# Side-chain recognition between a minibinder and an HPt domain

The target was an HPt domain-containing protein from Pirellulaceae.

Target sequence: MSIDISRSNFTPGRHRMSLQSTHAPPGEQSINWETLKARCIGRIDLVQKALARFQGSLEEDIQELENATKRNDSNDVARIAHRIKGTSLTVSADRLAGFALNLERKAEKSLFDVEESLSEIRDECCRLSEIITQHREESTA

Starting binder sequence: MTLEEIKKEIAEKIDGLSLEEKKKLFLRLYDADFYEDGDYSDIREFAEEFVRKSGITYDELFEVIMEKLAQ

Folding the sequences together gives this model.
Amino acid sequence: MSIDISRSNFTPGRHRMSLQSTHAPPGEQSINWETLKARCIGRIDLVQKALARFQGSLEEDIQELENATKRNDSNDVARIAHRIKGTSLTVSADRLAGFALNLERKAEKSLFDVEESLSEIRDECCRLSEIITQHREESTA
Amino acid sequence: MTLEEIKKEIAEKIDGLSLEEKKKLFLRLYDADFYEDGDYSDIREFAEEFVRKSGITYDELFEVIMEKLAQ
Repeated sequence: MSIDISRSNFTPGRHRMSLQSTHAPPGEQSINWETLKARCIGRIDLVQKALARFQGSLEEDIQELENATKRNDSNDVARIAHRIKGTSLTVSADRLAGFALNLERKAEKSLFDVEESLSEIRDECCRLSEIITQHREESTA
Repeated sequence: MTLEEIKKEIAEKIDGLSLEEKKKLFLRLYDADFYEDGDYSDIREFAEEFVRKSGITYDELFEVIMEKLAQ
């Protein structure tokens, strides 16, 4: 077992979120824009490039995830969830990364109780699609 | 580190480095001055100075950054 990070991240949020002490609770911000912009060396064009790559990768990964779930293939679900977590962290999509981590951990054991985690991922992907589209439109207007 | 210290290190070290050595220098400096809350001008200026002195393109730096973050 790696770190017991879920208690720290979900209950108080203070270990990780103390570096962002004024940050809203996880339910409201799907992308940490300040972190993403800094990671992209302060360049909006690189932010947009990273988000476009992320959207393309996420679309493919969600399709693979649905297919693996239909095949009842828990190892493949865990593998795909791990990949979604990684690509989400790259663009500071921390909410999706958290949901993907939860799915990965469940799927490593079985697919008996993964439906809630799958729903969380689907809902967050919908929110991210809207958020990224709006950010792109605001940047090009 | 300060932006001026970063610029000095680039000026002192960039000449004579291979492409791979330049990428490693970038990542070391990027990690040292990854970002400061509310002040993106410093990280942008760091990157601009690095690109100008190294000859590495922003597309190459983008890939280096993405690979680092994927770890």

All structures and binding effects described here were computed rather than measured.

Mutant 1. V64I left the binder with weaker predicted binding than the baseline, the best design so far. Neither side chain at this helix 4 position made steady target contact. The pose shifted, however, and binder A47 and Y58 lost their packing on target I41, suggesting an indirect cost of the added bulk.

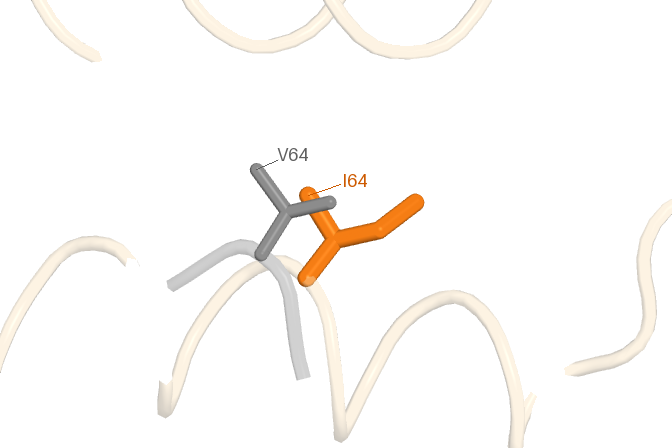
V64I, with no target residue near enough to draw; close-ups show the old side chain gray, the new one orange and target residues blue. The close-ups each come from a single predicted structure, whose polar contacts are dashed; the text follows the consensus of the predictions, so the two can differ.

Mutant 2. After Y40H, predicted affinity was about level with the baseline. This loop tyrosine had hydrogen-bonded to the backbone of target E34 and packed against E34, K37 and A38. Histidine held none of these contacts steadily, so they appeared dispensable in this setting. The tyrosine was kept.

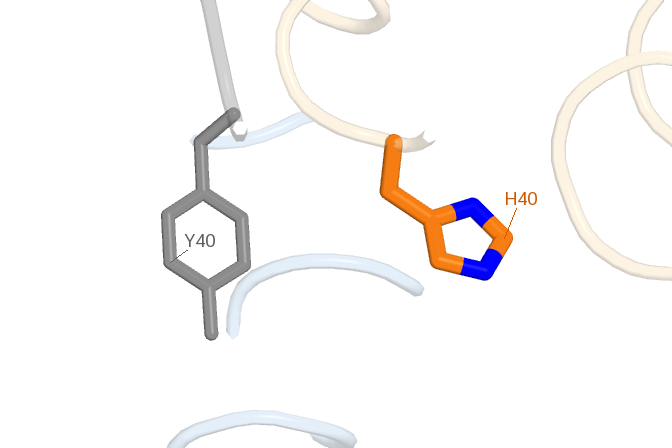
Y40H, with the old binder laid onto the new pose and no target residue within drawing range.

Mutant 3. Once A70K was made, the modelled interaction was strengthened. Alanine, on helix 4, had only grazed target T90, whereas lysine packed against it in a shifted pose. Lysine's long hydrocarbon stem probably supplied the reach that a methyl group lacked. This mutant became the baseline.

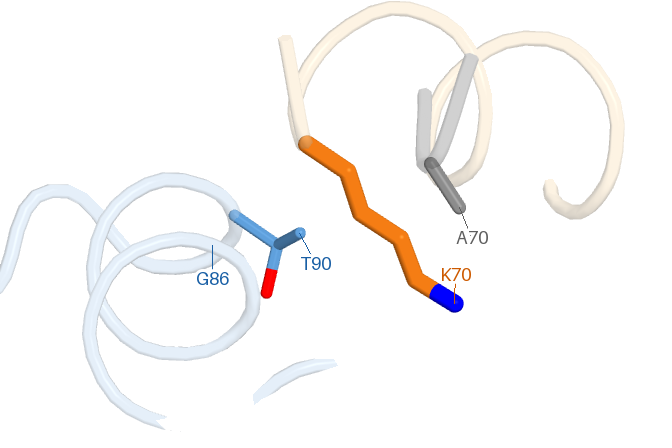
A70K with target G86 and T90.

Mutant 4. The E63I mutant was predicted to bind far less strongly than the baseline. The helix 4 glutamate had formed a salt bridge with target R53, while isoleucine found no steady partner. Binder I65 gained packing on target I41 as the pose moved, but this apparently could not replace the charge pair.

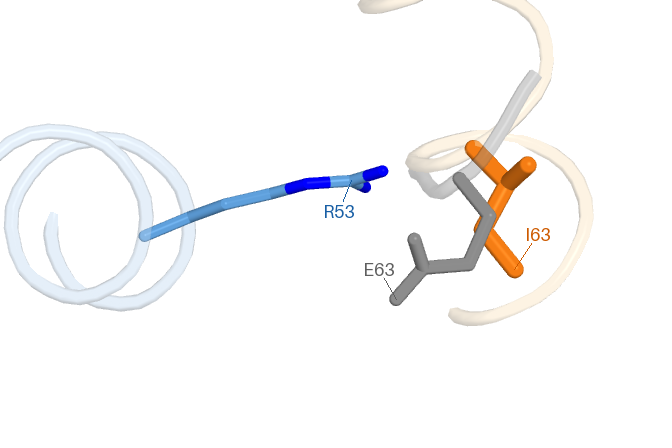
E63I with target R53.

Mutant 5. Y35H left a much weaker binder in the prediction. In the baseline, this loop tyrosine packed on target F10; the smaller, more polar histidine made no lasting contact. The pose changed and binder Y40 lost its hydrogen bond to the target E34 backbone, so the damage seemed to spread along the loop.

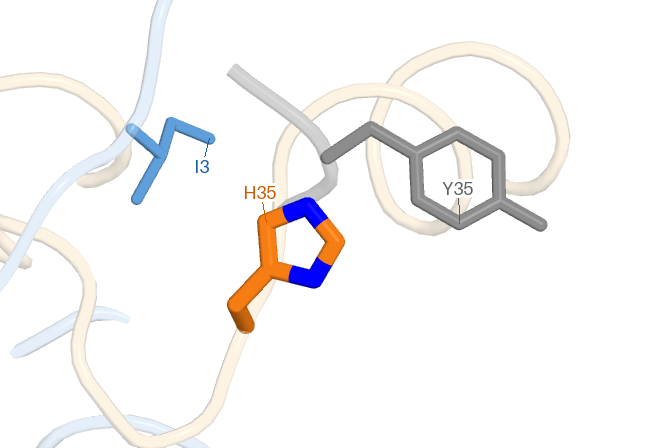
Y35H with target I3, the old binder laid onto the new pose.

Mutant 6. After I65Y, predicted affinity fell far below the baseline. Isoleucine, on helix 4, had lightly touched target R39 and I41, and with tyrosine the complex could not be modelled reliably. The site may have needed a compact nonpolar group, with little room for a phenol ring.

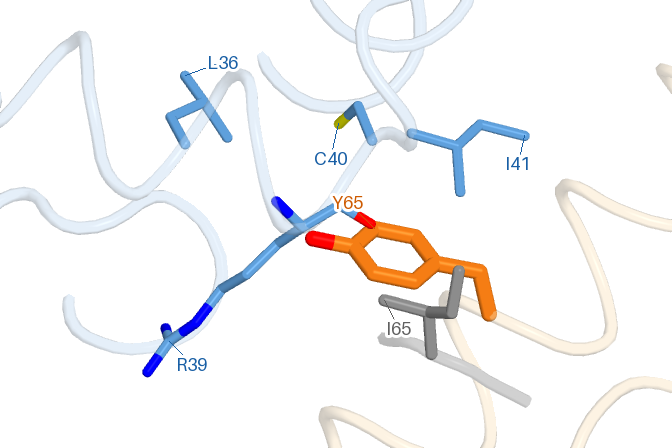
I65Y with target L36, R39, C40 and I41.

Mutant 7. Once D31G was made, the computed interaction was severely undermined. Neither residue touched the target steadily, so direct contacts did not explain the loss, although the pose shifted. Glycine tends to destabilize helices and may have loosened helix 2 beside binder Y30, an interface residue.

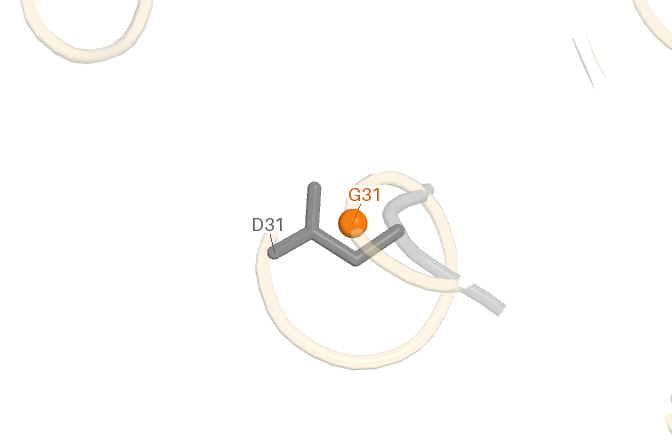
D31G, with no target residue close enough to show.

Mutant 8. The Y35A mutant was expected to bind less strongly than the baseline. The loop's packing on target F10 disappeared, and alanine merely brushed target A38 and R39 in an altered pose. The loss was milder than with histidine, but both results suggested that tyrosine's large ring was useful here.

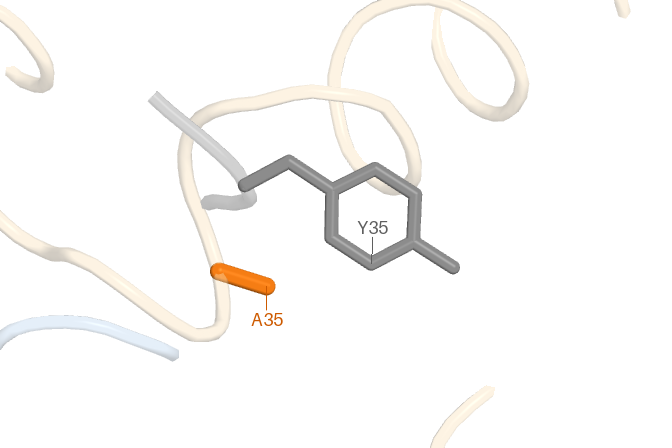
Y35A, with the old binder laid onto the new pose and no target residue near enough to appear.

Mutant 9. M66N left the binder far weaker by prediction. Methionine had packed from helix 4 onto target A50, and the asparagine mutant had no dependable pose. A short polar amide was probably a poor substitute for a flexible hydrophobic chain against alanine's methyl group.

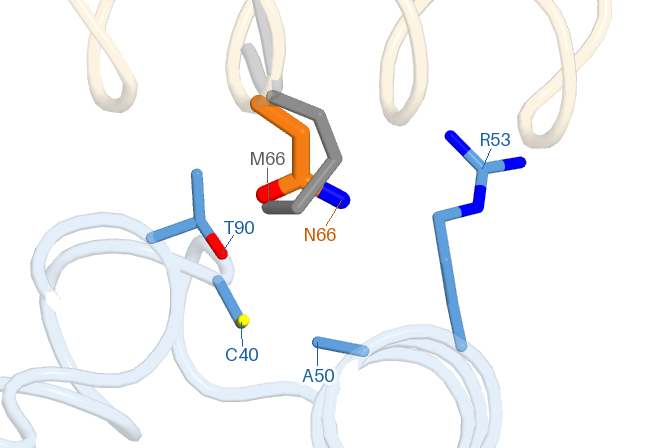
M66N with target C40, A50, R53 and T90, the mutant laid onto the earlier design's pose.

Mutant 10. After Y30G, the binder showed a large loss in predicted affinity. This helix 2 tyrosine had hydrogen-bonded to the backbone of target R39 and packed on target I41. With glycine, no convincing binding arrangement emerged. The missing hydroxyl, the missing ring and a more flexible helix could all have contributed.

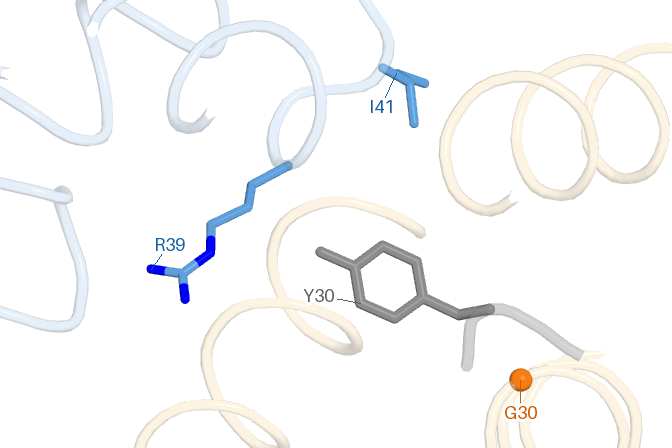
Y30G with target R39 and I41.

Mutant 11. Once Y40F was made, the predicted interaction was greatly weakened. Without the hydroxyl, the loop residue lost its hydrogen bond to the target E34 backbone, and its packing moved from target K37 and A38 to E34 and A38. Histidine had also lost that bond, at no evident cost in the starting design, so the bond alone was an insufficient explanation. The position may have preferred a ring bearing a polar group.

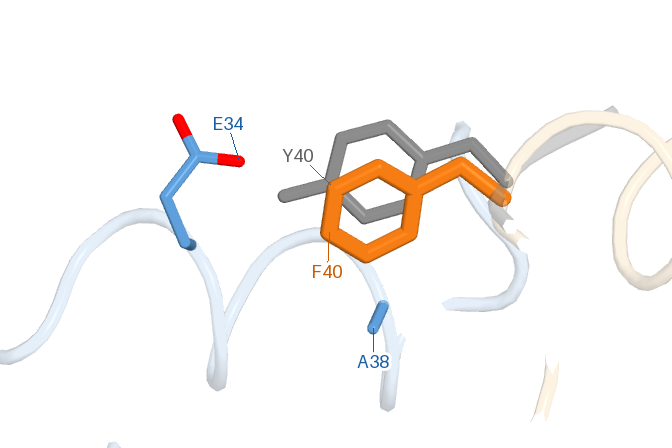
Y40F with target E34 and A38, the old binder laid onto the new pose.

Mutant 12. The K68R mutant was predicted to bind more strongly than the baseline. Neither of these positive side chains on helix 4 contacted the target steadily. In the shifted pose, binder Y35 gained packing on target A38, while binder Y40 gave up its hydrogen bond to the target E34 backbone. The benefit appeared indirect, and K68R joined A70K in the baseline.

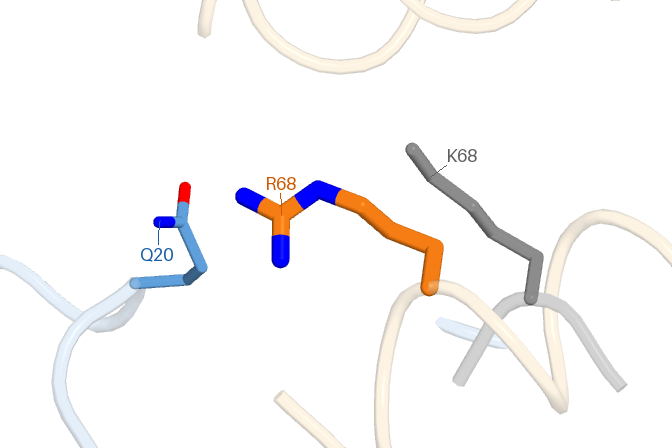
K68R with target Q20.

Mutant 13. F62I left the binder with far lower predicted affinity. From helix 4, phenylalanine had packed on target L46, K49, A50 and R53; the shorter isoleucine no longer reached R53. The pose moved, giving target R43 a salt bridge with binder E48 and a hydrogen bond with binder Y58, but costing the packing of binder Y35 on target A38 and binder A47 on target I41. Hydrophobicity without the ring's shape seemed insufficient.

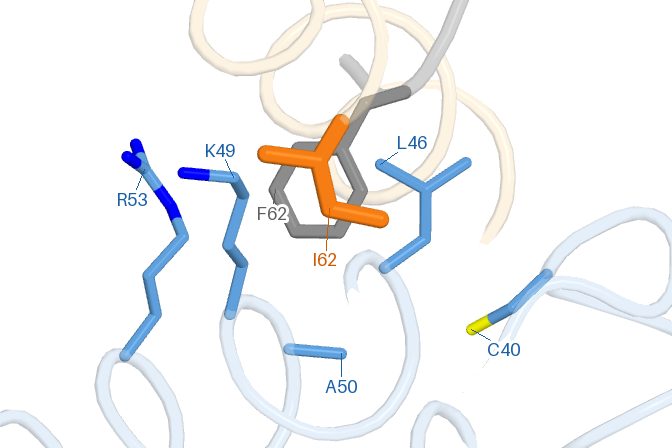
F62I with target C40, L46, K49, A50 and R53.

Mutant 14. After L69T, computed affinity dropped steeply from the baseline. Threonine still packed on target R39 and T90, as leucine had, but the pose shifted, and binder Y35, Y40 and M66 lost their packing on target A38, G42 and A50, respectively. Shorter, more polar and less suited to a helix, threonine may have seated helix 4 differently.

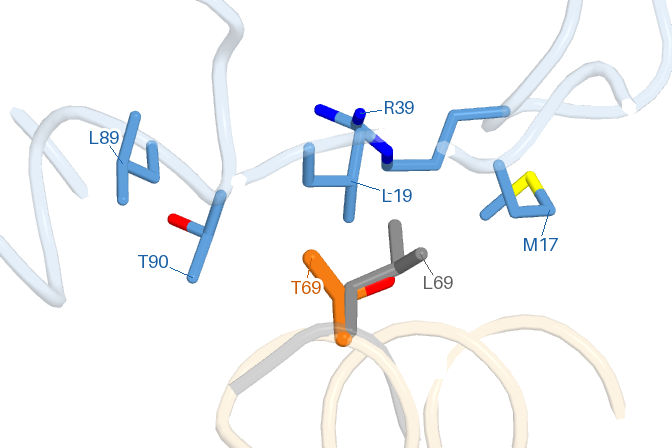
L69T with target M17, L19, R39, L89 and T90, the old binder laid onto the new pose.

Mutant 15. Once F62Y was made, the modelled interaction was badly undermined. Phenylalanine's packing on target L46, K49, A50 and R53 gave way to a complex with no reliable pose. The added hydroxyl may have been crowded or buried without a partner. Together with F62I, this suggested a site closely matched to a plain phenyl ring.

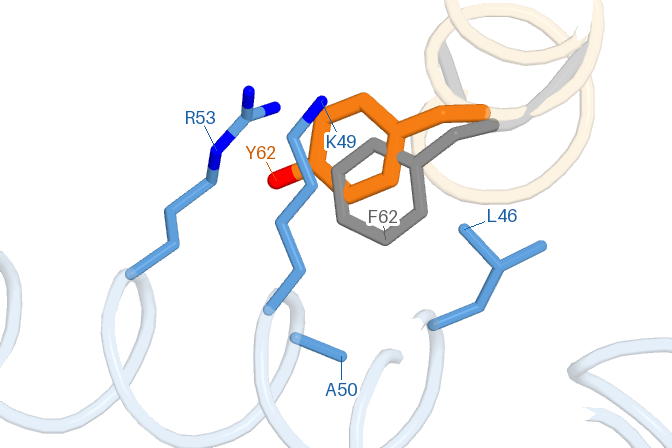
F62Y with target L46, K49, A50 and R53, the mutant laid onto the earlier design's pose.

Mutant 16. The I65D mutant was expected to bind much less strongly than the baseline. Isoleucine's light contact with target R39 and I41 was replaced by an uncertain pose, even though aspartate might have paired with the arginine. As with tyrosine, the result pointed to a need for compact hydrophobic packing; burying a charge beside target I41 would probably have been costly.

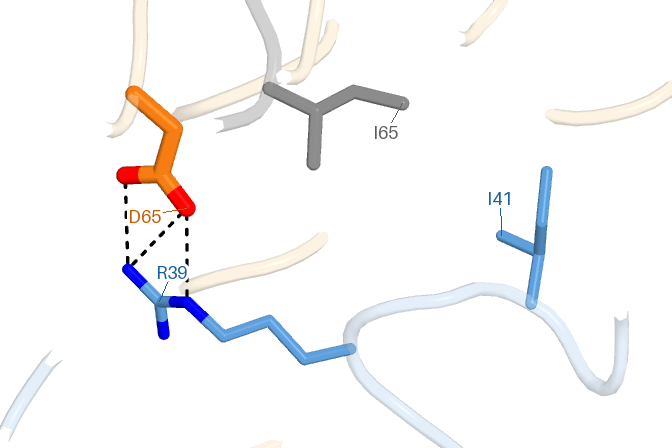
I65D with target R39 and I41.

Mutant 17. D33F left a stronger predicted binder. Neither residue at this helix 2 position held a steady target contact, but neighbouring binder F34 now packed on target A38 and R39. Binder Y35 left target A38, and binder Y40 exchanged packing on target K37 and G42 for E34. The edit seemed to act by rearranging the helix end and loop, and it was retained.

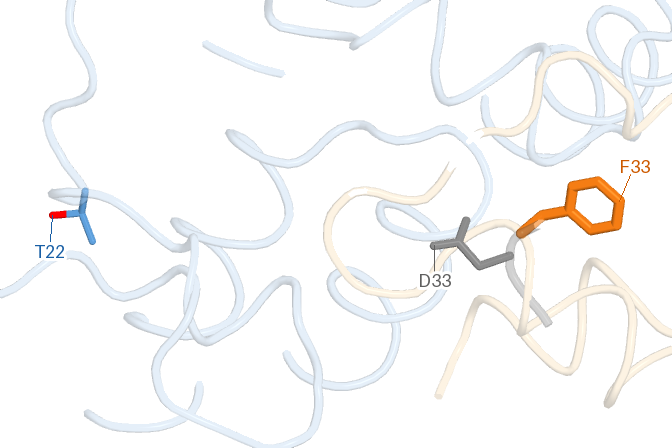
D33F with target T22.

The best design overall was D33F/K68R/A70K, which had a confidently modelled interface and was predicted to bind far better than the starting design.

Final binder sequence: MTLEEIKKEIAEKIDGLSLEEKKKLFLRLYDAFFYEDGDYSDIREFAEEFVRKSGITYDELFEVIMERLKQ

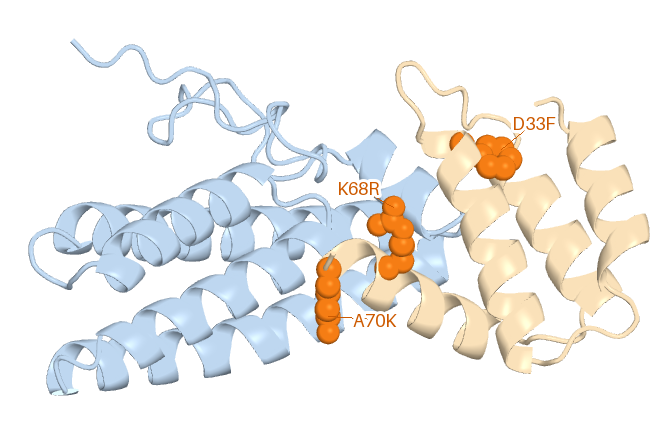
The final complex, with the target pale blue, the binder pale orange and the side chains that differ from the start as orange spheres.

For this target, the predictions favored aromatic and aliphatic cover of the stretch from A38 to I41. Binder Y30 hydrogen-bonded to the target R39 backbone and joined binder I43, A47, Y58 and I65 around target I41, while binder F34 and Y40 covered target A38. Tyrosine was preferred at binder position 35, and tyrosine or, in the starting design, histidine at 40.

Along binder helix 4, the predictions favored phenylalanine at 62 against target L46, K49 and A50, a compact hydrophobic residue at 65, and methionine at 66, leucine at 69 and lysine at 70 around target T90. Acidic binder residues D59 and E63 paired with target K49 and R53, though only E63 was tested. Phenylalanine at binder position 33 and arginine at 68 appeared to help indirectly, the latter despite ending up near the like charge of target R14.

The changes to avoid, by these predictions, were glycine at binder positions 30 or 31, loss of the acid at 63, phenylalanine at 40, polar replacements at 65, 66 or 69, and even modest changes of shape at 62 or 64.